Designing a minibinder against archease

The target is archease, a protein from Archaea: MKFVYLEDVATADVAFKAEGKNLNELFENAAMATAETLANTKTIKQKVIKRVSIEEEDIEQMLYAFLSEIVYLKDADLLFFSKFDVTINNGKLVARMYGEKVNDQIELRTDVKAVTMYMLKVENKKDKCCATVVLDL

The starting design is a 76-residue minibinder: GEEDEPSPRSRAALLRAYRKLQRRVREYKKEVREVKAAAENHKHNSKKAEFFLRYRSPHIERLERAIDRLEELLRQ

This is the structural model for those sequences.
């Protein structure tokens, strides 16, 4: 399981739980859950690459900032993404995000207003990482 | 012409983005005031409030620059 949307967590919002074998995979899967909320990622071509660098010692703050960058780029640059490569070392995240500008071929779903701190949780265990995220619509 | 020049459809999308960003900046500035006021009333900042203020201030500045870019495009 890479992620699952949660029912009845927040009536006016969307929530998901993401998993990964390590933090890199967890962040990639959480980013995919965010992107899938916005649009059908199978309809998003990988024409451009956006690079993101984030320094945060707190892993929950790092996830918040990373997912918030996806929302920012969608709002400011009209960019939608369908693939994420994440590397996290010693409180530093570097990511590549693959996508394109909005166009008639992209199947839009639900707009996301913001990533929230509400119920934001990251558990990092040796064999399994997971995160719960609530998106404000 | 979405690649070369703004079309009426492309202009409508830019206007929607512009209005959305303006609303977001107003909402975020209000949140920052509320967090600062709460911290002053409690005589300390929580770690959560400190992160929020540290993150949100540069984020608002980025959004204001994006608004300026969209404004310039819309004047053409």
């Amino acid at each position: 399981m890479k992620f699952v949307y949660l029912e009845d967590v927040a009536t006016a919002d969307v929530a998901f739980k993401a998993e990964g074998k390590n933090l890199n995979e967890l962040f990639e899967n959480a980013a995919m859950a965010t992107a899938e909320t916005l649009a059908n990622t199978k309809t998003i071509k990988q024409k451009v690459i956006k690079r993101v660098s984030i320094e945060e010692e707190d892993i929950e703050q790092m996830l918040y900032a990373f997912l918030s960058e996806i929302v920012y780029l969608k709002d400011a640059d009209l960019l939608f993404f369908s693939k994420f490569d994440v590397t996290i070392n010693n409180g530093k995240l570097v990511a590549r995000m693959y996508g394109e500008k909005v166009n008639d071929q992209i199947e839009l779903r639900t707009d996301v207003k913001a990533v929230t701190m509400y119920m934001l949780k990251v558990e990092n265990k040796k064999d399994k990482c997971c995160a719960t995220v609530v998106l404000d619509l | 012409g979405e690649e070369d020049e703004p079309s009426p459809r492309s202009r409508a999308a830019l206007l929607r983005a512009y209005r959305k960003l303006q609303r977001r900046v107003r909402e975020y500035k209000k949140e920052v005031r509320e967090v600062k006021a709460a911290a002053e009333n409690h005589k300390h900042n929580s770690k959560k409030a400190e992160f929020f203020l540290r993150y949100r201030s540069p984020h608002i500045e980025r959004l204001e620059r994006a608004i300026d870019r969209l404004e310039e495009l819309l004047r053409q």

The site combines helical target residues, including Y64, Y72 and the acidic D75, with strand and loop residues such as D111, K113 and M117. The binder's first helix lies near target D75 and K113, while its second runs past target M117, Y64 and Y72. All structures here are computed, and every effect on binding is a model's judgment of a predicted interface, not a measurement. Each mutant carries substitutions in the binder and is compared with the parent, the best design so far.

What happens with A12R and A39L, when both alanines sit in the first helix without steady contact with the target?

Result: The pair is predicted to be neutral, and the parent stays. Neither larger side chain finds a lasting partner, which probably explains the indifference.

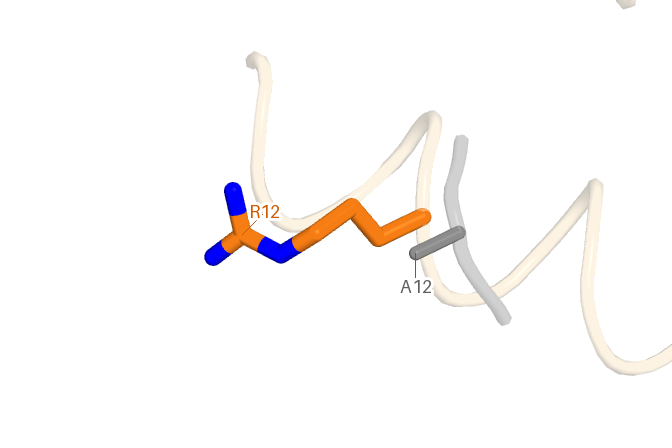
A12R, with no target residue near enough to draw; close-ups show the old side chain in gray, the new one in orange and target residues in blue. Only one of the repeated predictions is pictured each time, with dashes for its possible hydrogen bonds; the discussion ignores those that don't recur across predictions.

Binder A17, in the first helix, only grazes target D75 and L78. How does A17M fare?

Result: The mutant comes out far behind in the prediction, and the model cannot place it reliably on the target. There may be too little room for methionine, though no dependable structure exists to confirm a clash.

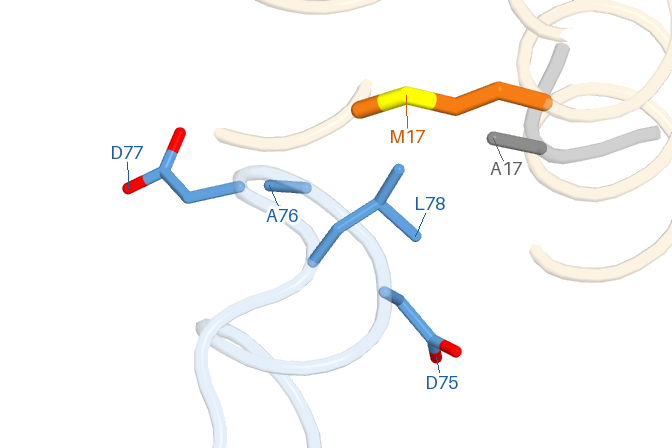
A17M beside target D75, A76, D77 and L78.

Does S46D matter, adding a negative charge to a binder loop where serine has no regular target partner?

Result: Predicted affinity is essentially unchanged, so the substitution is dropped. The aspartate also stays clear of the target. Binder Y28 gains a hydrogen bond to the backbone of target K113, with no evident benefit.

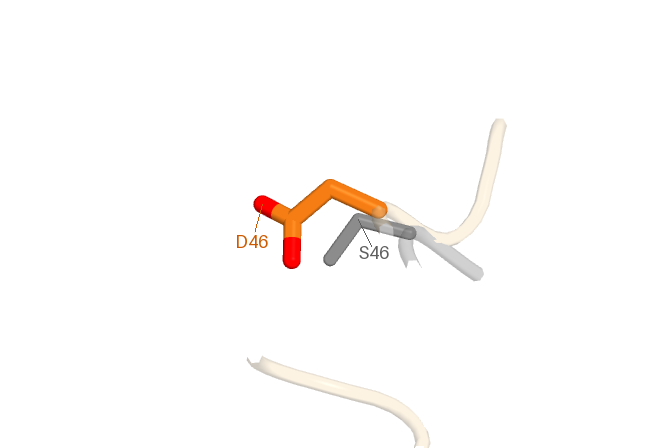
S46D, with no target residue close enough to show.

In the first helix, binder R24 forms a salt bridge with target D75, lies against K113 and hydrogen bonds to its backbone, all near the like charge of K74. In the second, binder L63 rests on target Y72. What do R24S and L63E do together?

Result: Predicted affinity decreases sharply. Serine keeps none of the arginine's contacts, while glutamate still meets target Y72 but brings charge to a formerly hydrophobic contact. Either change could be responsible.

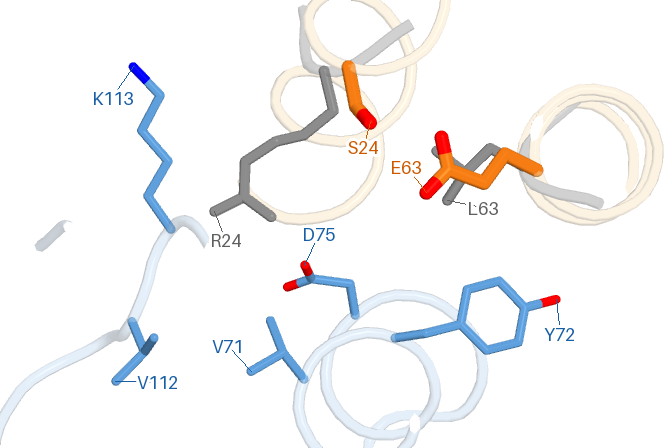
R24S and L63E with target V71, Y72, D75, V112 and K113.

What about K20Y with Y55I? Binder K20, in the first helix, forms salt bridges with target D75 and D111 near K74, and binder Y55, in the second, covers target Y64 and A65.

Result: By the model, this mutant is much less likely to bind. The new tyrosine hydrogen bonds to target K74, D75 and D111, and isoleucine still reaches Y64 and A65, but the binder shifts and loses salt bridges elsewhere. Losing the charge, the ring at 55, or both may be the cause.

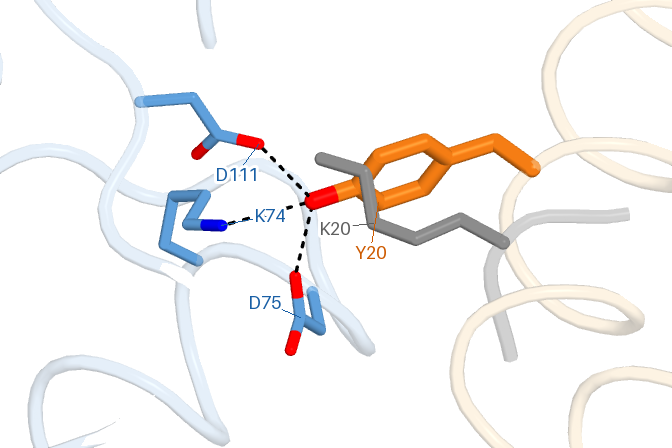
K20Y among target K74, D75 and D111.

R24Q replaces the arginine that engages target D75 and K113, and A66I enlarges a second-helix alanine that just brushes target Y72 and A76. How does the combination compare?

Result: It is predicted to be strongly deleterious. Glutamine makes only glancing contact with target D75 and K113, isoleucine presses on A76, and the binder changes position. A weaker hold at 24 and crowding at 66 are both plausible.

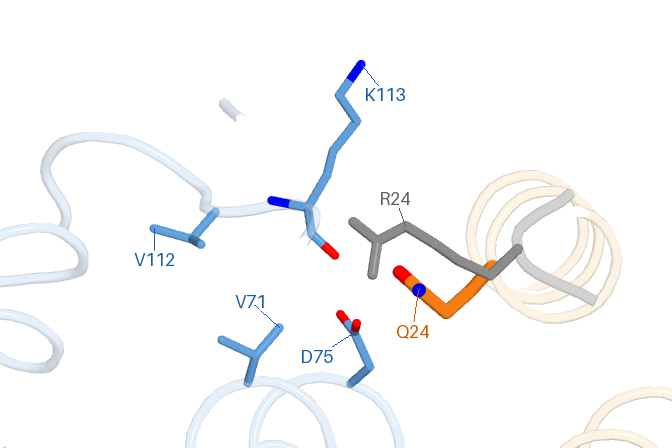
R24Q near target V71, D75, V112 and K113.

Binder Y55 lies on target Y64 and A65. What is the effect of Y55L alone?

Result: The mutant falls well behind the parent in the prediction. Leucine touches the same target residues, although polar contacts elsewhere rearrange, and the salt bridge from binder K20 to target D75 is lost. A flat aromatic ring probably fits this surface better than a branched side chain, which would also be consistent with the Y55I mutant.

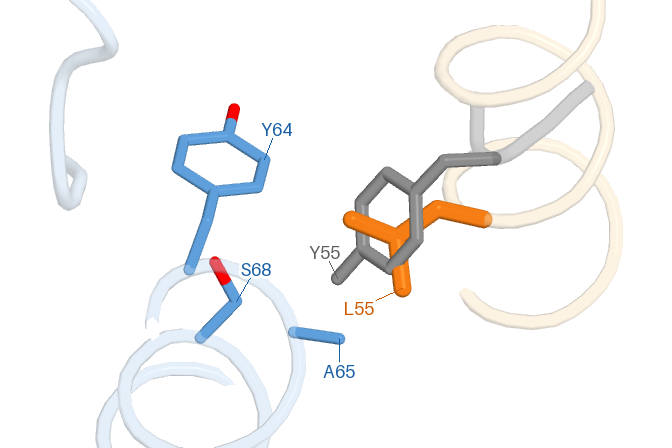
Y55L facing target Y64, A65 and S68.

One turn further along the second helix, binder H59 makes slight contact with target Y72. What does H59Y bring?

Result: Predicted affinity increases, and this mutant becomes the parent. Tyrosine lies against target S68 and Y72 and hydrogen bonds to the Y72 backbone, probably filling space that the smaller histidine leaves open. Binder Y55 now reaches target S68 as well. Binder Y28 bonds to the target K113 backbone, while binder R24 gives up that bond and its salt bridge to target D75.

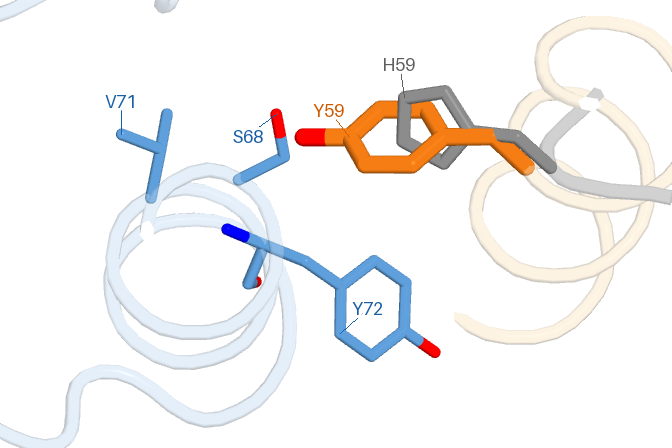
H59Y with target S68, V71 and Y72.

Binder F51, in the second helix, nestles among target E56, Q61, Y64 and M117, while binder R56 now only skims target Y64 and A114. What follows from F51H and R56N?

Result: The pair is far less likely to bind, by the model, which finds no trustworthy arrangement for the complex. A smaller, more polar ring at the well-surrounded position 51 is a reasonable suspect, but R56N may contribute.

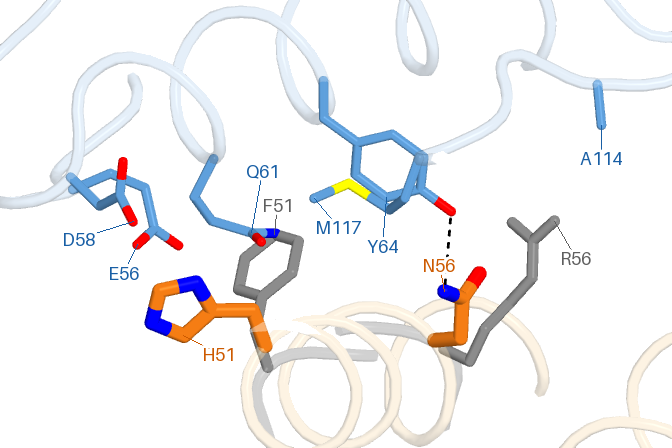
F51H and R56N with target E56, D58, Q61, Y64, A114 and M117.

How does the design respond to R24G with F51M? Binder R24 now simply leans on target K113, and F51 sits against target E56, Q61, Y64 and M117.

Result: Predicted affinity drops steeply, and the binder's placement becomes uncertain. Glycine removes a side chain and tends to destabilize helices, while methionine lacks the flat face of phenylalanine. This mutant cannot separate the two effects.

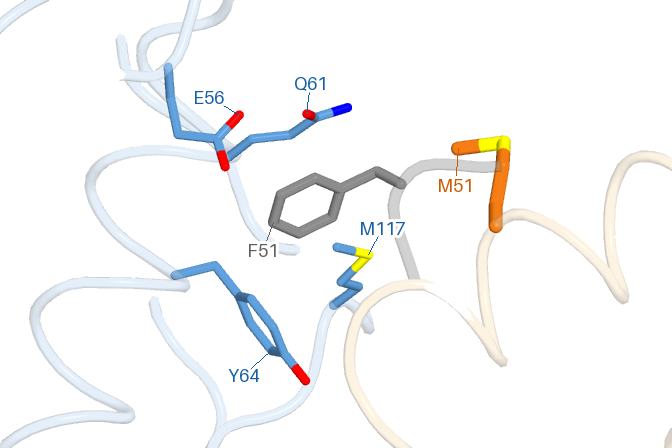
F51M beside target E56, Q61, Y64 and M117.

P6L alters a binder loop residue with no lasting target contact, and Y55F removes the hydroxyl from the ring lying on target Y64, A65 and S68. Where does this mutant land?

Result: It comes out ahead in the prediction, and both substitutions join H59Y in the new parent. Leucine stays off the target, and phenylalanine keeps the tyrosine's partners. The hydroxyl thus appears dispensable, but the contacts do not explain the gain, and neither substitution can be credited alone.

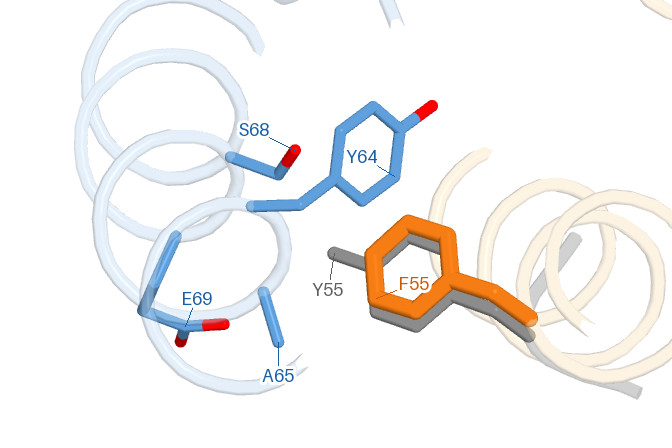
Y55F against target Y64, A65, S68 and E69.

Early in the first helix, binder R9 has no steady partner in this parent, although it pairs with target D104 in the starting design. Does R9K make a difference?

Result: The mutant is about as likely to bind as the parent, by the model, and is not kept. Lysine does form a salt bridge with target D104, but such a peripheral pair, probably exposed to water, may be worth little.

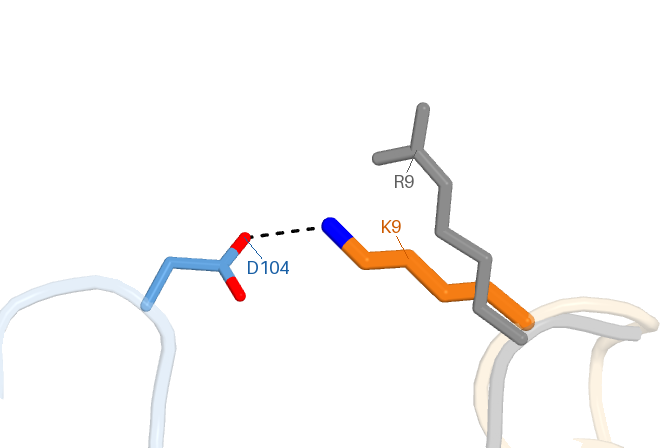
R9K and target D104.

In the second helix, binder K47 pairs with target D58, and F51 contacts target E56, Q61, Y64 and M117. What comes of K47R and F51Y?

Result: The prediction puts them level with the parent, which stays. Arginine preserves the salt bridge, and tyrosine keeps the ring's contacts while adding a hydrogen bond to target E56. Binder R54 loses its bonds to target E56 and Q61, so one polar interaction may simply be traded for others.

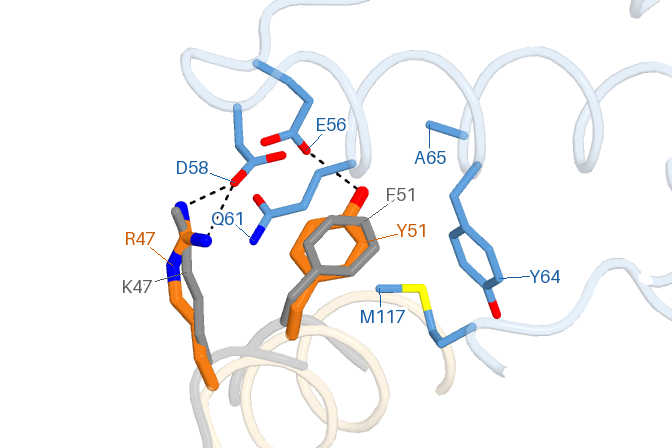
F51Y and K47R with target E56, D58, Q61, Y64, A65 and M117.

Binder L21, in the first helix, rests against target D75, and binder A66 against target A76. What happens with L21F and A66E?

Result: The pair is predicted to be highly deleterious, with no reliable model of the bound state. Phenylalanine may be too bulky, and glutamate would put both size and negative charge near target D75 and D77. Their separate shares are unknown.

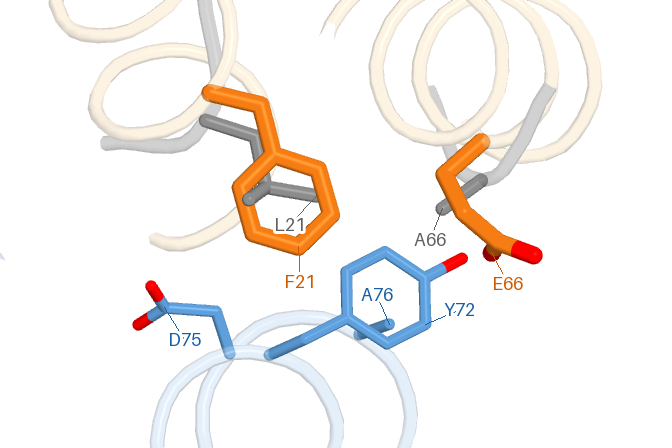
A66E and L21F near target Y72, D75 and A76.

E5R reverses a charge in a binder loop that makes no steady target contact, and R56M removes one that lightly touches target Y64 and A114. Does the balance move?

Result: Predicted affinity holds steady, and neither substitution is carried forward. The new arginine finds no partner, and methionine just grazes target Y64. Position 56 apparently needs no charge, which adds to the suspicion of F51H in the earlier pair.

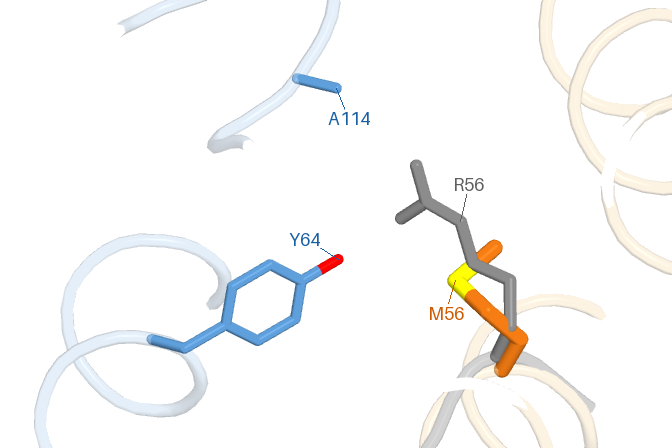
R56M near target Y64 and A114.

In the current parent, binder R24 forms a salt bridge with target D111 and lies along K113. How does R24W compare?

Result: The substitution is predicted to be neutral and is set aside. Tryptophan loses the salt bridge but spreads over target D75, V112 and K113. Broad surface contact may stand in for charge here, whereas the serine, glutamine and glycine tried in double mutants offer neither.

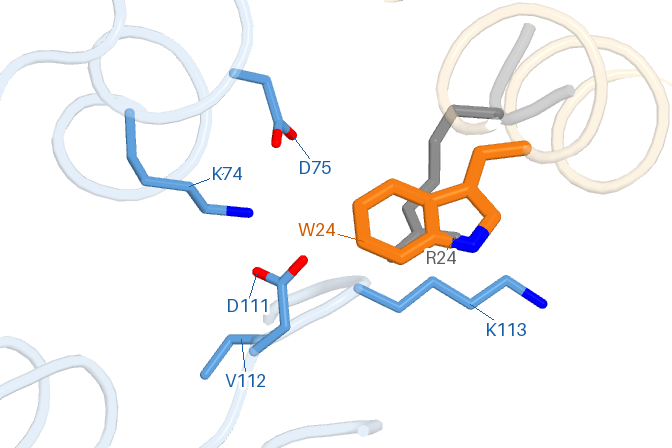
R24W among target K74, D75, D111, V112 and K113.

Binder E27, in the first helix, makes a salt bridge with target K113. What does shortening it with E27D do?

Result: The mutant ties with the parent in the prediction, so glutamate stays. Aspartate keeps the bridge and also rests against the lysine, suggesting that either acid can serve.

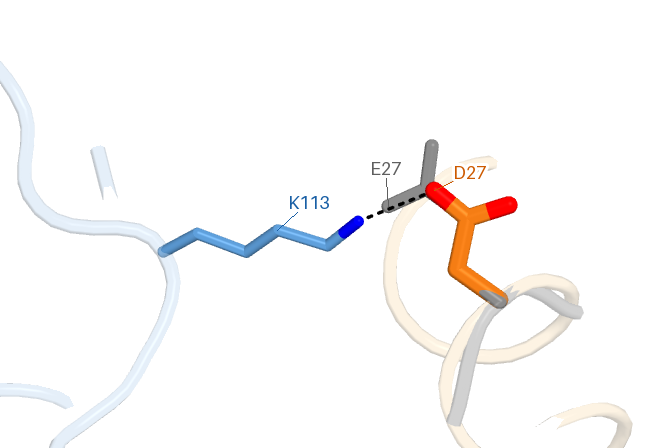
E27D and target K113.

Binder F51 still sits among target E56, Q61, Y64 and M117. What does F51M do by itself?

Result: Predicted affinity decreases, and the parent is retained. Methionine holds target Q61 and M117 but loses E56 and Y64. Binder F55 moves toward these residues, contacting target E56, Q61 and M117 while leaving A65 and S68, and binder Y59 also loses target S68. A large ring at 51 seems to keep its aromatic neighbors in place. The penalty is milder than with R24G present, hinting that glycine adds harm, though the parents differ.

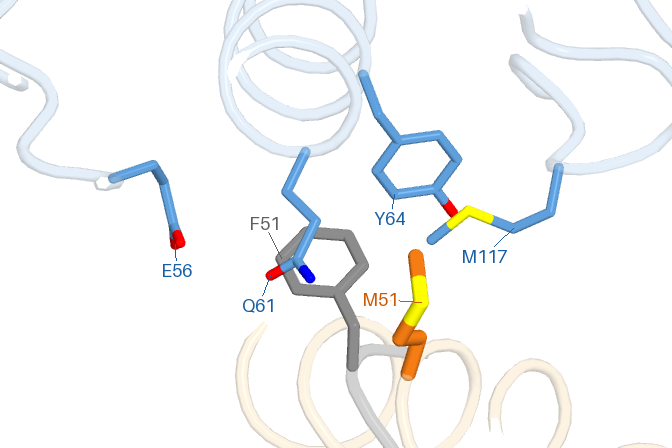
F51M with target E56, Q61, Y64 and M117.

The best design overall carries P6L, Y55F and H59Y. It comes out far ahead of the starting design in the prediction, with a confidently modelled interface: GEEDELSPRSRAALLRAYRKLQRRVREYKKEVREVKAAAENHKHNSKKAEFFLRFRSPYIERLERAIDRLEELLRQ

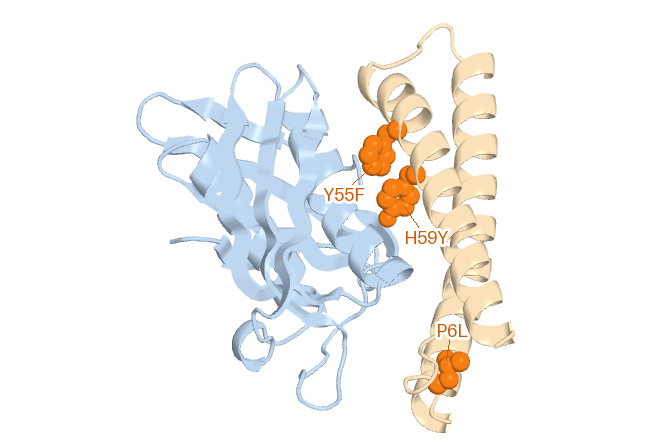
The final complex, with the target in pale blue, the binder in pale orange and side chains that differ from the start as orange spheres.

Against this target, the predictions favor a row of aromatic residues along the binder's second helix. Position 51 suits phenylalanine, or apparently tyrosine, against target Q61, Y64 and M117. Position 55 suits a ring over target Y64, A65 and S68, with phenylalanine in the best design. Position 59 suits tyrosine, which lies on target S68 and Y72 and bonds to the backbone.

Charge surrounds that row. Binder K20 meets target D75 and D111, an acid at 27 meets target K113, and binder K47, R54, R62 and R69 meet target D58, E56, E69 and D77 respectively, though most of these pairs are not tested individually. Position 24 accepts a large side chain, either arginine or tryptophan.

The predictions argue against methionine at 17 or 51 and leucine at 55. Evidence from double mutants also suggests caution with smaller residues at 24, losing the charge at 20, enlarging L21 or A66, histidine at 51 and an acid at 63. Substitutions away from the interface, or an extra salt bridge at its edge, generally leave predicted affinity where it is.